# A three-helix minibinder against a PCI domain-containing protein

Target, a PCI domain-containing protein from Mesangiospermae (possibly one domain of it): MTDIDPSVYASYHWFSSQYHKSRQEFAEFYKSALLYLAYMSVESLSDTFKLDFAFDLSLSALLGDNIYNFGELLAHPIIKSLLETKVEWLYDILQAFNSGDLVCYPELCLTHRAALSAQPALVENEKKLLEKINILCLMEIIFRIPSEDRTIPLNIIAERIKLTIKGVENHLIKSLSVNSCYP

Starting minibinder, 69 residues: ESLSQLLSEMIKDANEKPEKRGEHMQKLGGRLLKRLKSLLKEAKEIVPDGSADERMEMFGKLVKEAIAQ

In silico complex, binder last:
Amino acid sequence: MTDIDPSVYASYHWFSSQYHKSRQEFAEFYKSALLYLAYMSVESLSDTFKLDFAFDLSLSALLGDNIYNFGELLAHPIIKSLLETKVEWLYDILQAFNSGDLVCYPELCLTHRAALSAQPALVENEKKLLEKINILCLMEIIFRIPSEDRTIPLNIIAERIKLTIKGVENHLIKSLSVNSCYP
Amino acid sequence: ESLSQLLSEMIKDANEKPEKRGEHMQKLGGRLLKRLKSLLKEAKEIVPDGSADERMEMFGKLVKEAIAQ
Repeated sequence: MTDIDPSVYASYHWFSSQYHKSRQEFAEFYKSALLYLAYMSVESLSDTFKLDFAFDLSLSALLGDNIYNFGELLAHPIIKSLLETKVEWLYDILQAFNSGDLVCYPELCLTHRAALSAQPALVENEKKLLEKINILCLMEIIFRIPSEDRTIPLNIIAERIKLTIKGVENHLIKSLSVNSCYP
Repeated sequence: ESLSQLLSEMIKDANEKPEKRGEHMQKLGGRLLKRLKSLLKEAKEIVPDGSADERMEMFGKLVKEAIAQ
């Protein structure tokens, strides 16, 4: 036997994803879940399954260590399942992370405080989420520097890095309910 | 891995196609966060009895030194 049936690979990745979900291994769930979906047609999945899976996939991307490509996730057809539902706020948070939007994210946390507070994984990992979106914002700022302006003094970048980390360290305690102080 | 090398890589990647932005984010994000947290830890060890502001000033010094390398 030289090849294994694709359905066996799908079953393996499904099983792996559910194992990692039960252990709250977010990054591992994210990777296994995407591999499972690669063997599936999104059209073949029930609406209820798609919504639940998209919700879990979104949380795992936000909370998973070393996951920073949110554009790839947002392009996946299953993520549309969040739209026009009670959990659309999660889609909006993914968009804020994709753009590194330090103004939008705190506003979303304020607007949807009750929904976010009902998710223990998000409540327990506030620092991780702040670190991740701050790094995404910092990278966006650097990536937007025009090529002809590459001579911008590294002192400006260093000061921005300092402010970014200071913001994470200081604002973990002060609540996301205040207007954003980040540029 | 040095902060100077990471920033040089980011600047080089900024010249590439915008559709590769997600790949660059994925490649660099965790490495950048890890390096910055390492420098922050170092600053806290250098000024263990200092105020939060004194530790952040030390962190700023370490970042500038790392970038200058």

## The site

The target offered a mostly helical surface, with hydrophobic residues such as I135, M139, F143, I161 and I165 among the charged E131, E140, K162, K166 and E169. A loop at N66 to N69 and another around P146 also contributed. All three binder helices made contact.

Nothing was measured in the lab: the structures were computed, and each effect was judged from a model's prediction of the interface. Mutations were always in the binder, and each variant was compared with its parent, the best design up to that point.

## The helical face and the N66 loop

The first mutation, M56I, replaced a helix 3 methionine that lay against the target's K162 and K166. The short version: likely better binding, and this variant became the parent. Isoleucine kept both contacts and added the target's I165. A shorter, less flexible side chain may have settled more easily against the hydrocarbon stems of the lysines.

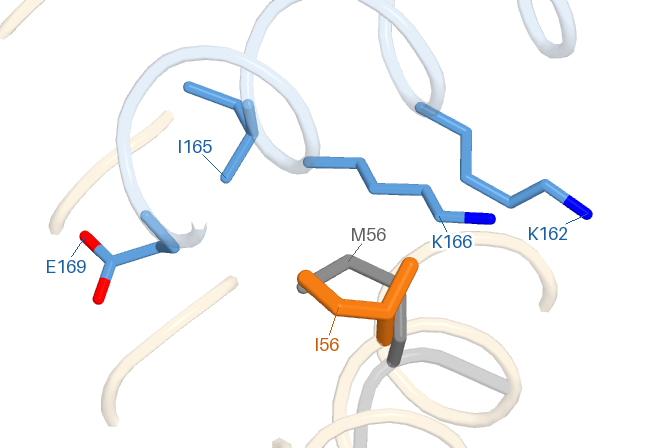
M56I beside the target's K162, I165, K166 and E169, with the old side chain gray, the new one orange and target residues blue. Dashes in these pictures mark polar contacts in a single prediction; the description keeps to bonds found in a majority of the models.

The next variant combined L7Y and G29F. In helix 1, L7 had touched the target's I157, while G29 in helix 2 only grazed its Y68, I135 and M139. This variant was predicted to perform far worse than the parent and was dropped. The model could not place it with confidence. A ring replacing glycine could have crowded the interface, though the tyrosine may also have contributed.

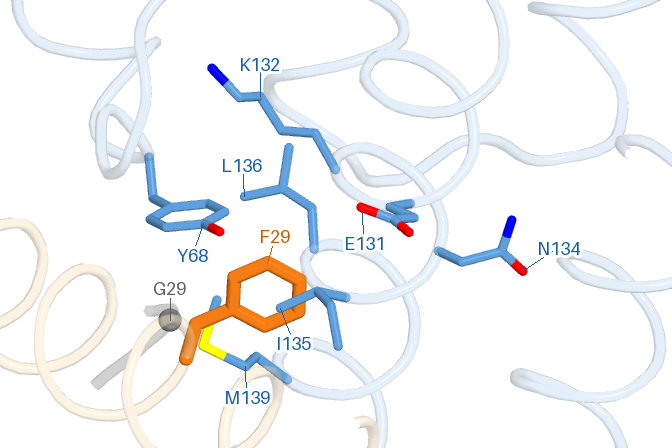
G29F laid onto the parent's pose, near target residues including Y68, I135, L136 and M139.

L28R changed a helix 2 leucine that rested on the target's F143. The variant probably bound less well, according to the prediction, and was not kept. Arginine found no lasting partner, and the binder's M25 lost contact with the target's Y68. A charged, flexible side chain was presumably a poor substitute beside an aromatic ring.

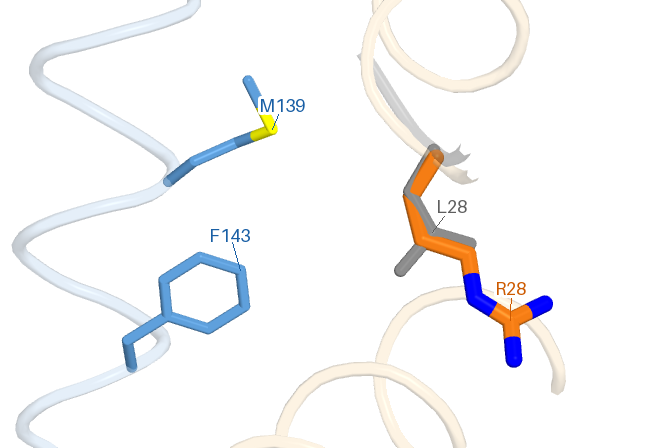
L28R with the target's M139 and F143.

G29E altered only the glycine lying close to the target's Y68, I135 and M139. In the model it seemed to hurt binding severely, so the parent stayed. No reliable pose emerged. Glutamate would have brought both bulk and charge into a tight, largely hydrophobic spot, a plausible cause of the drop.

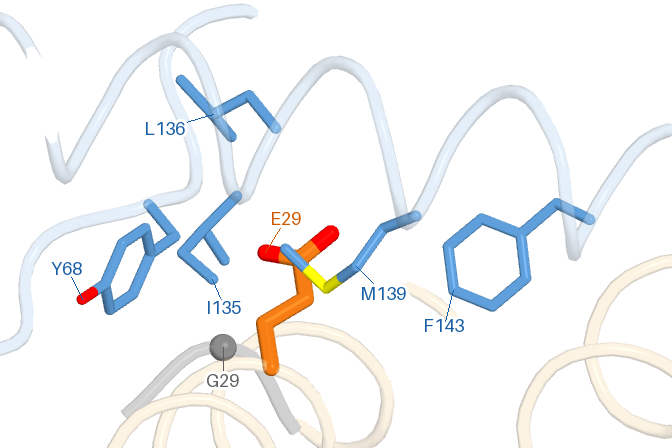
G29E laid onto the parent's pose, with the target's Y68, I135, L136, M139 and F143.

Q26E was then paired with E57I. The binder's Q26 had hydrogen-bonded to the target backbone at N66, Y68 and N69, and its E57 had formed a salt bridge with the target's K162. The pair made for a much worse predicted binder and was discarded. E26 merely touched the target's N69 and sat near its like-charged E72. I57 had no stable contact, and the binder's M25 again left the target's Y68. Glutamate lacks the amide hydrogens that glutamine can donate to a backbone, a likely cost, although neither mutation was tested alone.

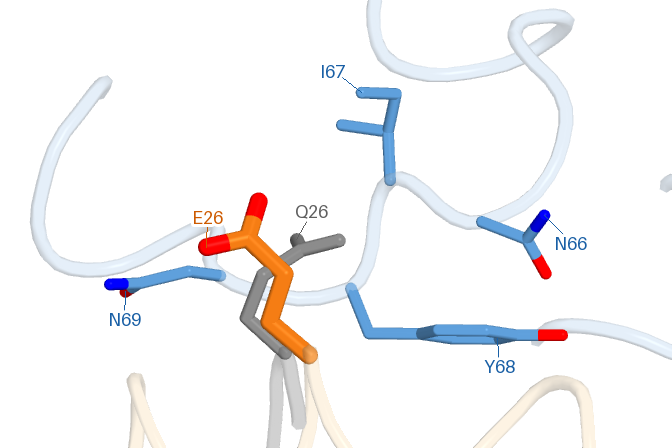
Q26E with the target loop N66, I67, Y68 and N69.

## Around M139 and F143, and out toward I165

M25K replaced a helix 2 methionine that contacted the target's Y68, M139, E140 and F143. The prediction, in brief, was likely better binding, and K25 joined I56 in the parent. Lysine preserved those contacts while adding a salt bridge to the target's E140 and a hydrogen bond to its N98 backbone. Its long stem apparently did the methionine's packing while its charged tip reached polar partners.

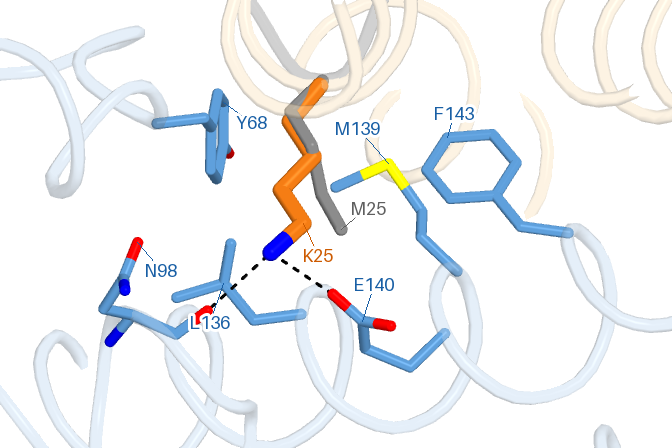
M25K among the target's Y68, N98, L136, M139, E140 and F143.

L3V and L40F came together. The binder's L3 had only brushed the target's I161, whereas L40 lay against its I165 and E169. The variant's modelled performance fell below the parent's, and it was set aside. V3 had no consistent contact, F40 kept the leucine's partners, and the binder's K64 gained the target's A158. These contacts did not explain the decline.

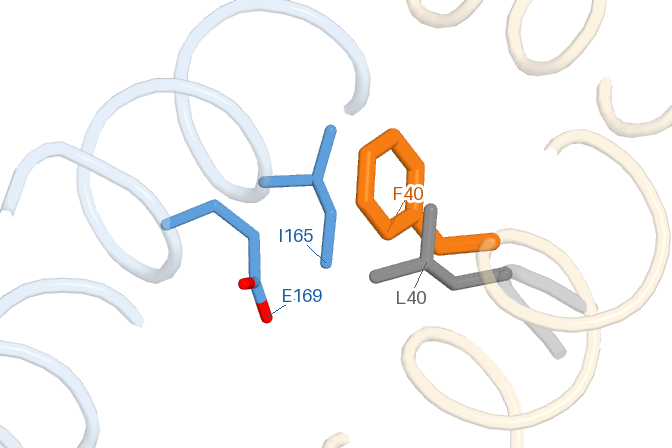
L40F with the target's I165 and E169.

The following variant carried M10Q and R21E. The binder's M10 had nestled against the target's M139, I142 and F143, and its R21 had touched F143 and formed a salt bridge with E140. Predicted binding was far worse, and neither mutation was kept. Q10 retained its neighbors and hydrogen-bonded to the target's M139 backbone. E21 still touched F143 but now put a negative charge beside E140, and the binder's K25 lost its packing on Y68 and E140. Repulsion was a likely culprit, though a polar glutamine in a hydrophobic patch could have shared the blame.

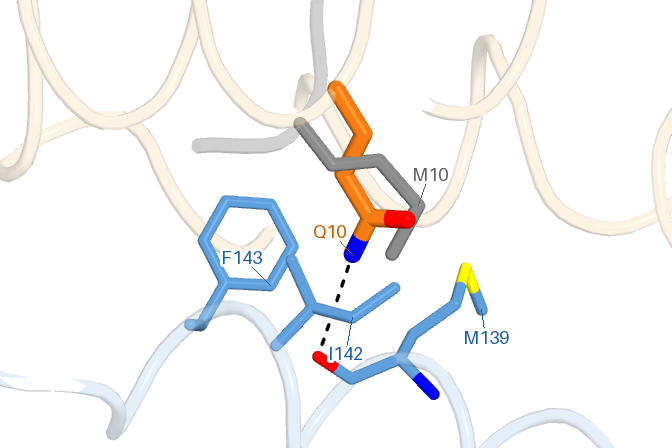
M10Q with the target's M139, I142 and F143.

G29V put a small branched side chain where glycine skimmed the target's Y68, I135 and M139. This seemed to hurt computed binding, and the glycine stayed. Valine did pack against all three, but the binder's K25 lost the target's Y68 and M139, and its L32 lost L138. Together with the phenylalanine and glutamate variants, this suggested that added bulk here props helix 2 away from the target.

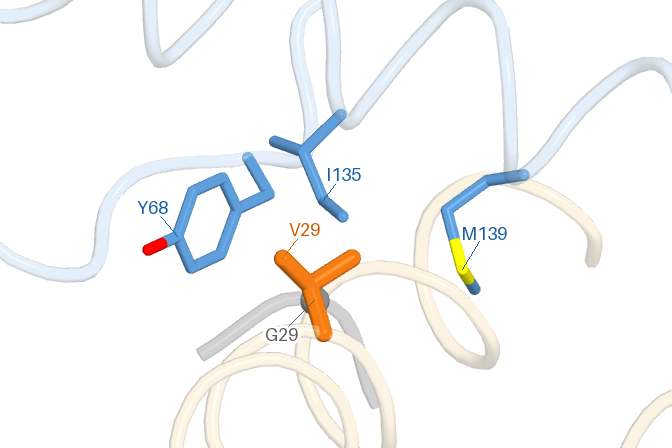
G29V with the target's Y68, I135 and M139.

L28Y was combined with E57R. In this parent, L28 made only glancing contact with the target's M139 and F143, and E57 paired with its K162. The combination made for a better predicted binder and became the new parent. Y28 packed against the target's F143, which the binder's K25 released, while R57 had no regular partner. In helix 3, K64 gained the target's A158 and I67 gained its I157. Aromatic packing could explain the improvement, given how arginine fared at position 28, but the two mutations were not separated.

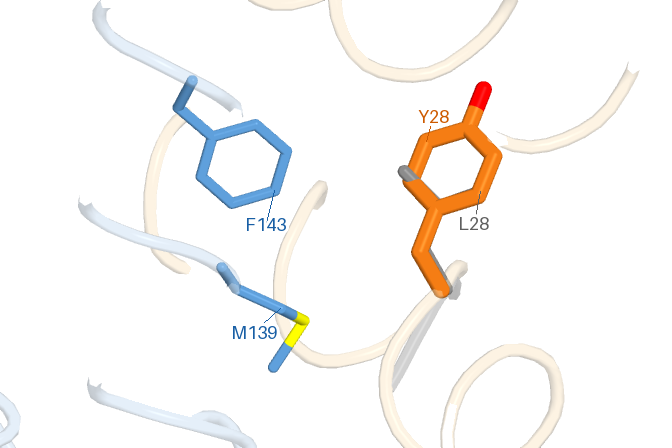
L28Y with the target's M139 and F143.

## The stretch from R150 to E169

L36F and I67M changed two hydrophobic binder residues: L36 touched the target's I161, and I67 touched its L154, I157 and A158. In short, the model pointed to worse binding, and the pair was dropped. F36 additionally reached the target's I135 and L138, and M67 kept the isoleucine's partners. The extra contacts evidently did not ensure a better fit, and the cause remained unclear.

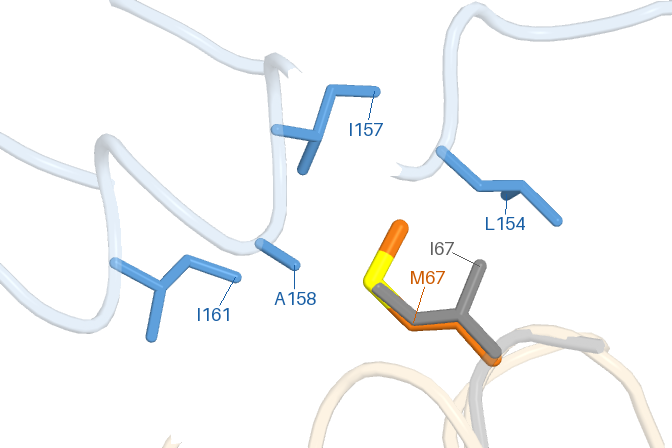
I67M with the target's L154, I157, A158 and I161.

I56D revisited the helix 3 residue that now leaned on the target's K162 and K166. The variant was predicted to perform on par with the parent, so isoleucine was retained. Aspartate formed a salt bridge with the target's K166 but sat close to its E169, and the binder's I67 picked up the target's I152. The new attraction may have offset the lost packing and nearby repulsion, leaving two quite different short side chains about equally suitable.

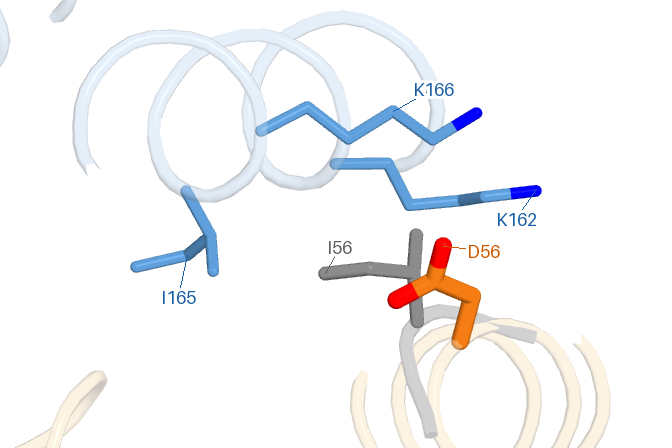
I56D with the target's K162, I165 and K166.

I67L exchanged the isoleucine on the target's L154, I157 and A158 for its isomer. By the prediction, the variant probably bound about equally well, and the parent stood. Leucine kept the same partners. Elsewhere, the binder's I11 gained the target's I152, and its L40 and K44 engaged E169, without net benefit. The patch appeared to accept either branching pattern.

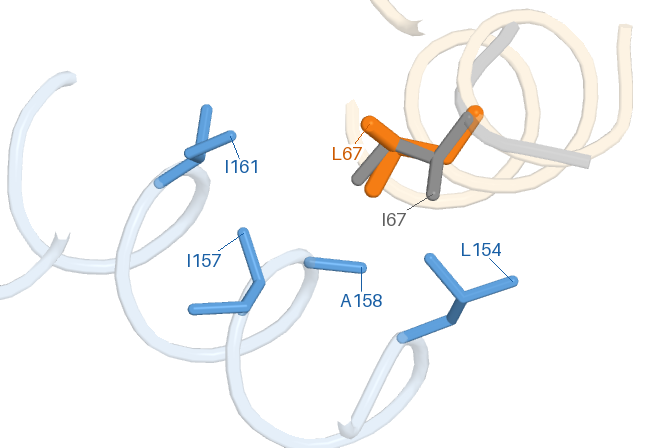
I67L with the target's L154, I157, A158 and I161.

S8D and R57E changed two binder residues that had no persistent target contact. The pair seemed neutral for predicted binding and was not adopted. D8 formed a salt bridge with the target's R150 and E57 restored the one with K162, while the binder's K64 lost A158. Exposed salt bridges often add little, because water already solvates both charges well, and that may have applied here.

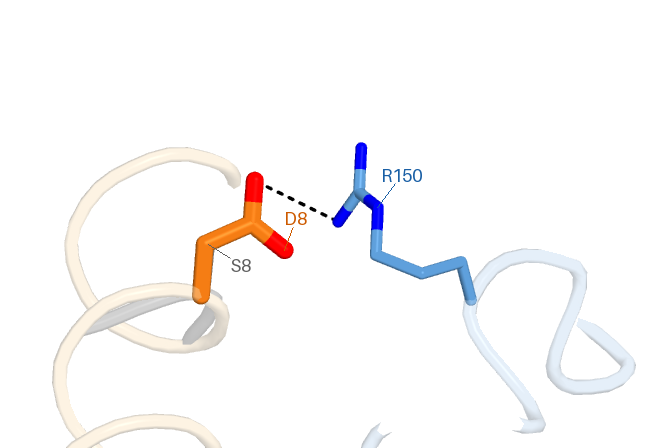
S8D with the target's R150.

I67E placed an acidic residue where isoleucine met the target's L154, I157 and A158. It made for a worse binder in the model and was rejected. Glutamate touched the same residues, and the binder's K44 gained a salt bridge with the target's E169. Since leucine had been tolerated, the likely problem was a charge on a nonpolar patch.

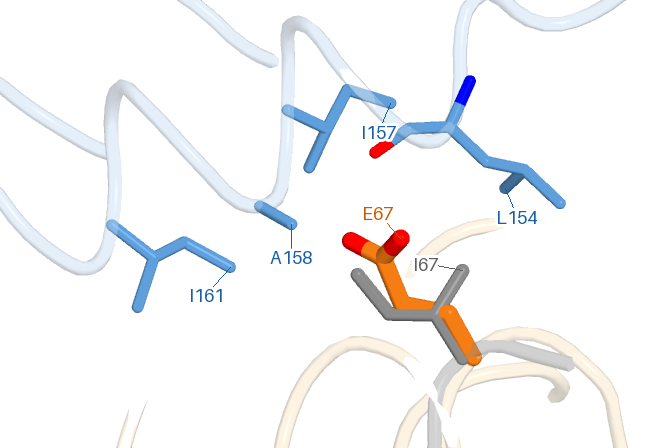
I67E with the target's L154, I157, A158 and I161.

## What the target wants

The best design carried M25K, L28Y, M56I and E57R. It was predicted to bind far better than the starting design, with a confidently modelled interface.

Final sequence: ESLSQLLSEMIKDANEKPEKRGEHKQKYGGRLLKRLKSLLKEAKEIVPDGSADERIRMFGKLVKEAIAQ

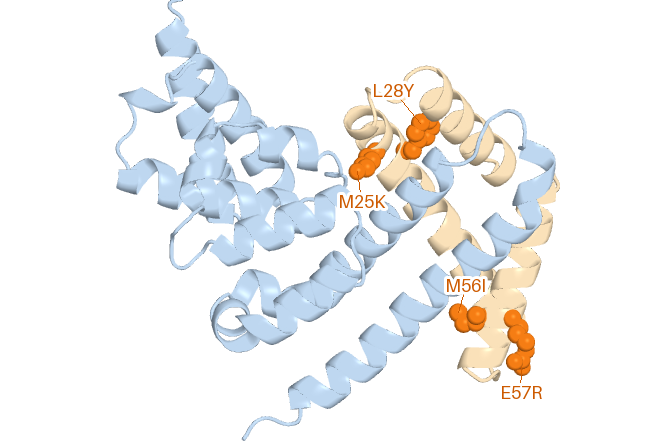
The whole final complex, with the target pale blue, the binder pale orange and the side chains that differ from the start as orange spheres.

The predictions favored a hydrophobic center with well-placed polar partners around it. Binder residues M10, A14, H24 and Y28 gathered around the target's F143, while L32, L33, L36, L40, F59 and V63 covered the surface from its I135 to I165. Position 67 suited isoleucine or leucine, and position 56 accepted isoleucine or aspartate.

Lysine was favored at binder position 25, where it joined R21 in pairing with the target's E140. The best design also kept Q26 and G30 hydrogen-bonded to the target's N66 loop, N15 to the backbone around its P146, and K37 paired with its E131.

The predictions argued for keeping glycine at binder position 29 and against arginine at 28 or glutamate at 67. On the less certain evidence of paired mutations, they also disfavored acids at 21 and 26 and phenylalanine at 36 and 40. Additional contacts alone were no guarantee of better predicted binding.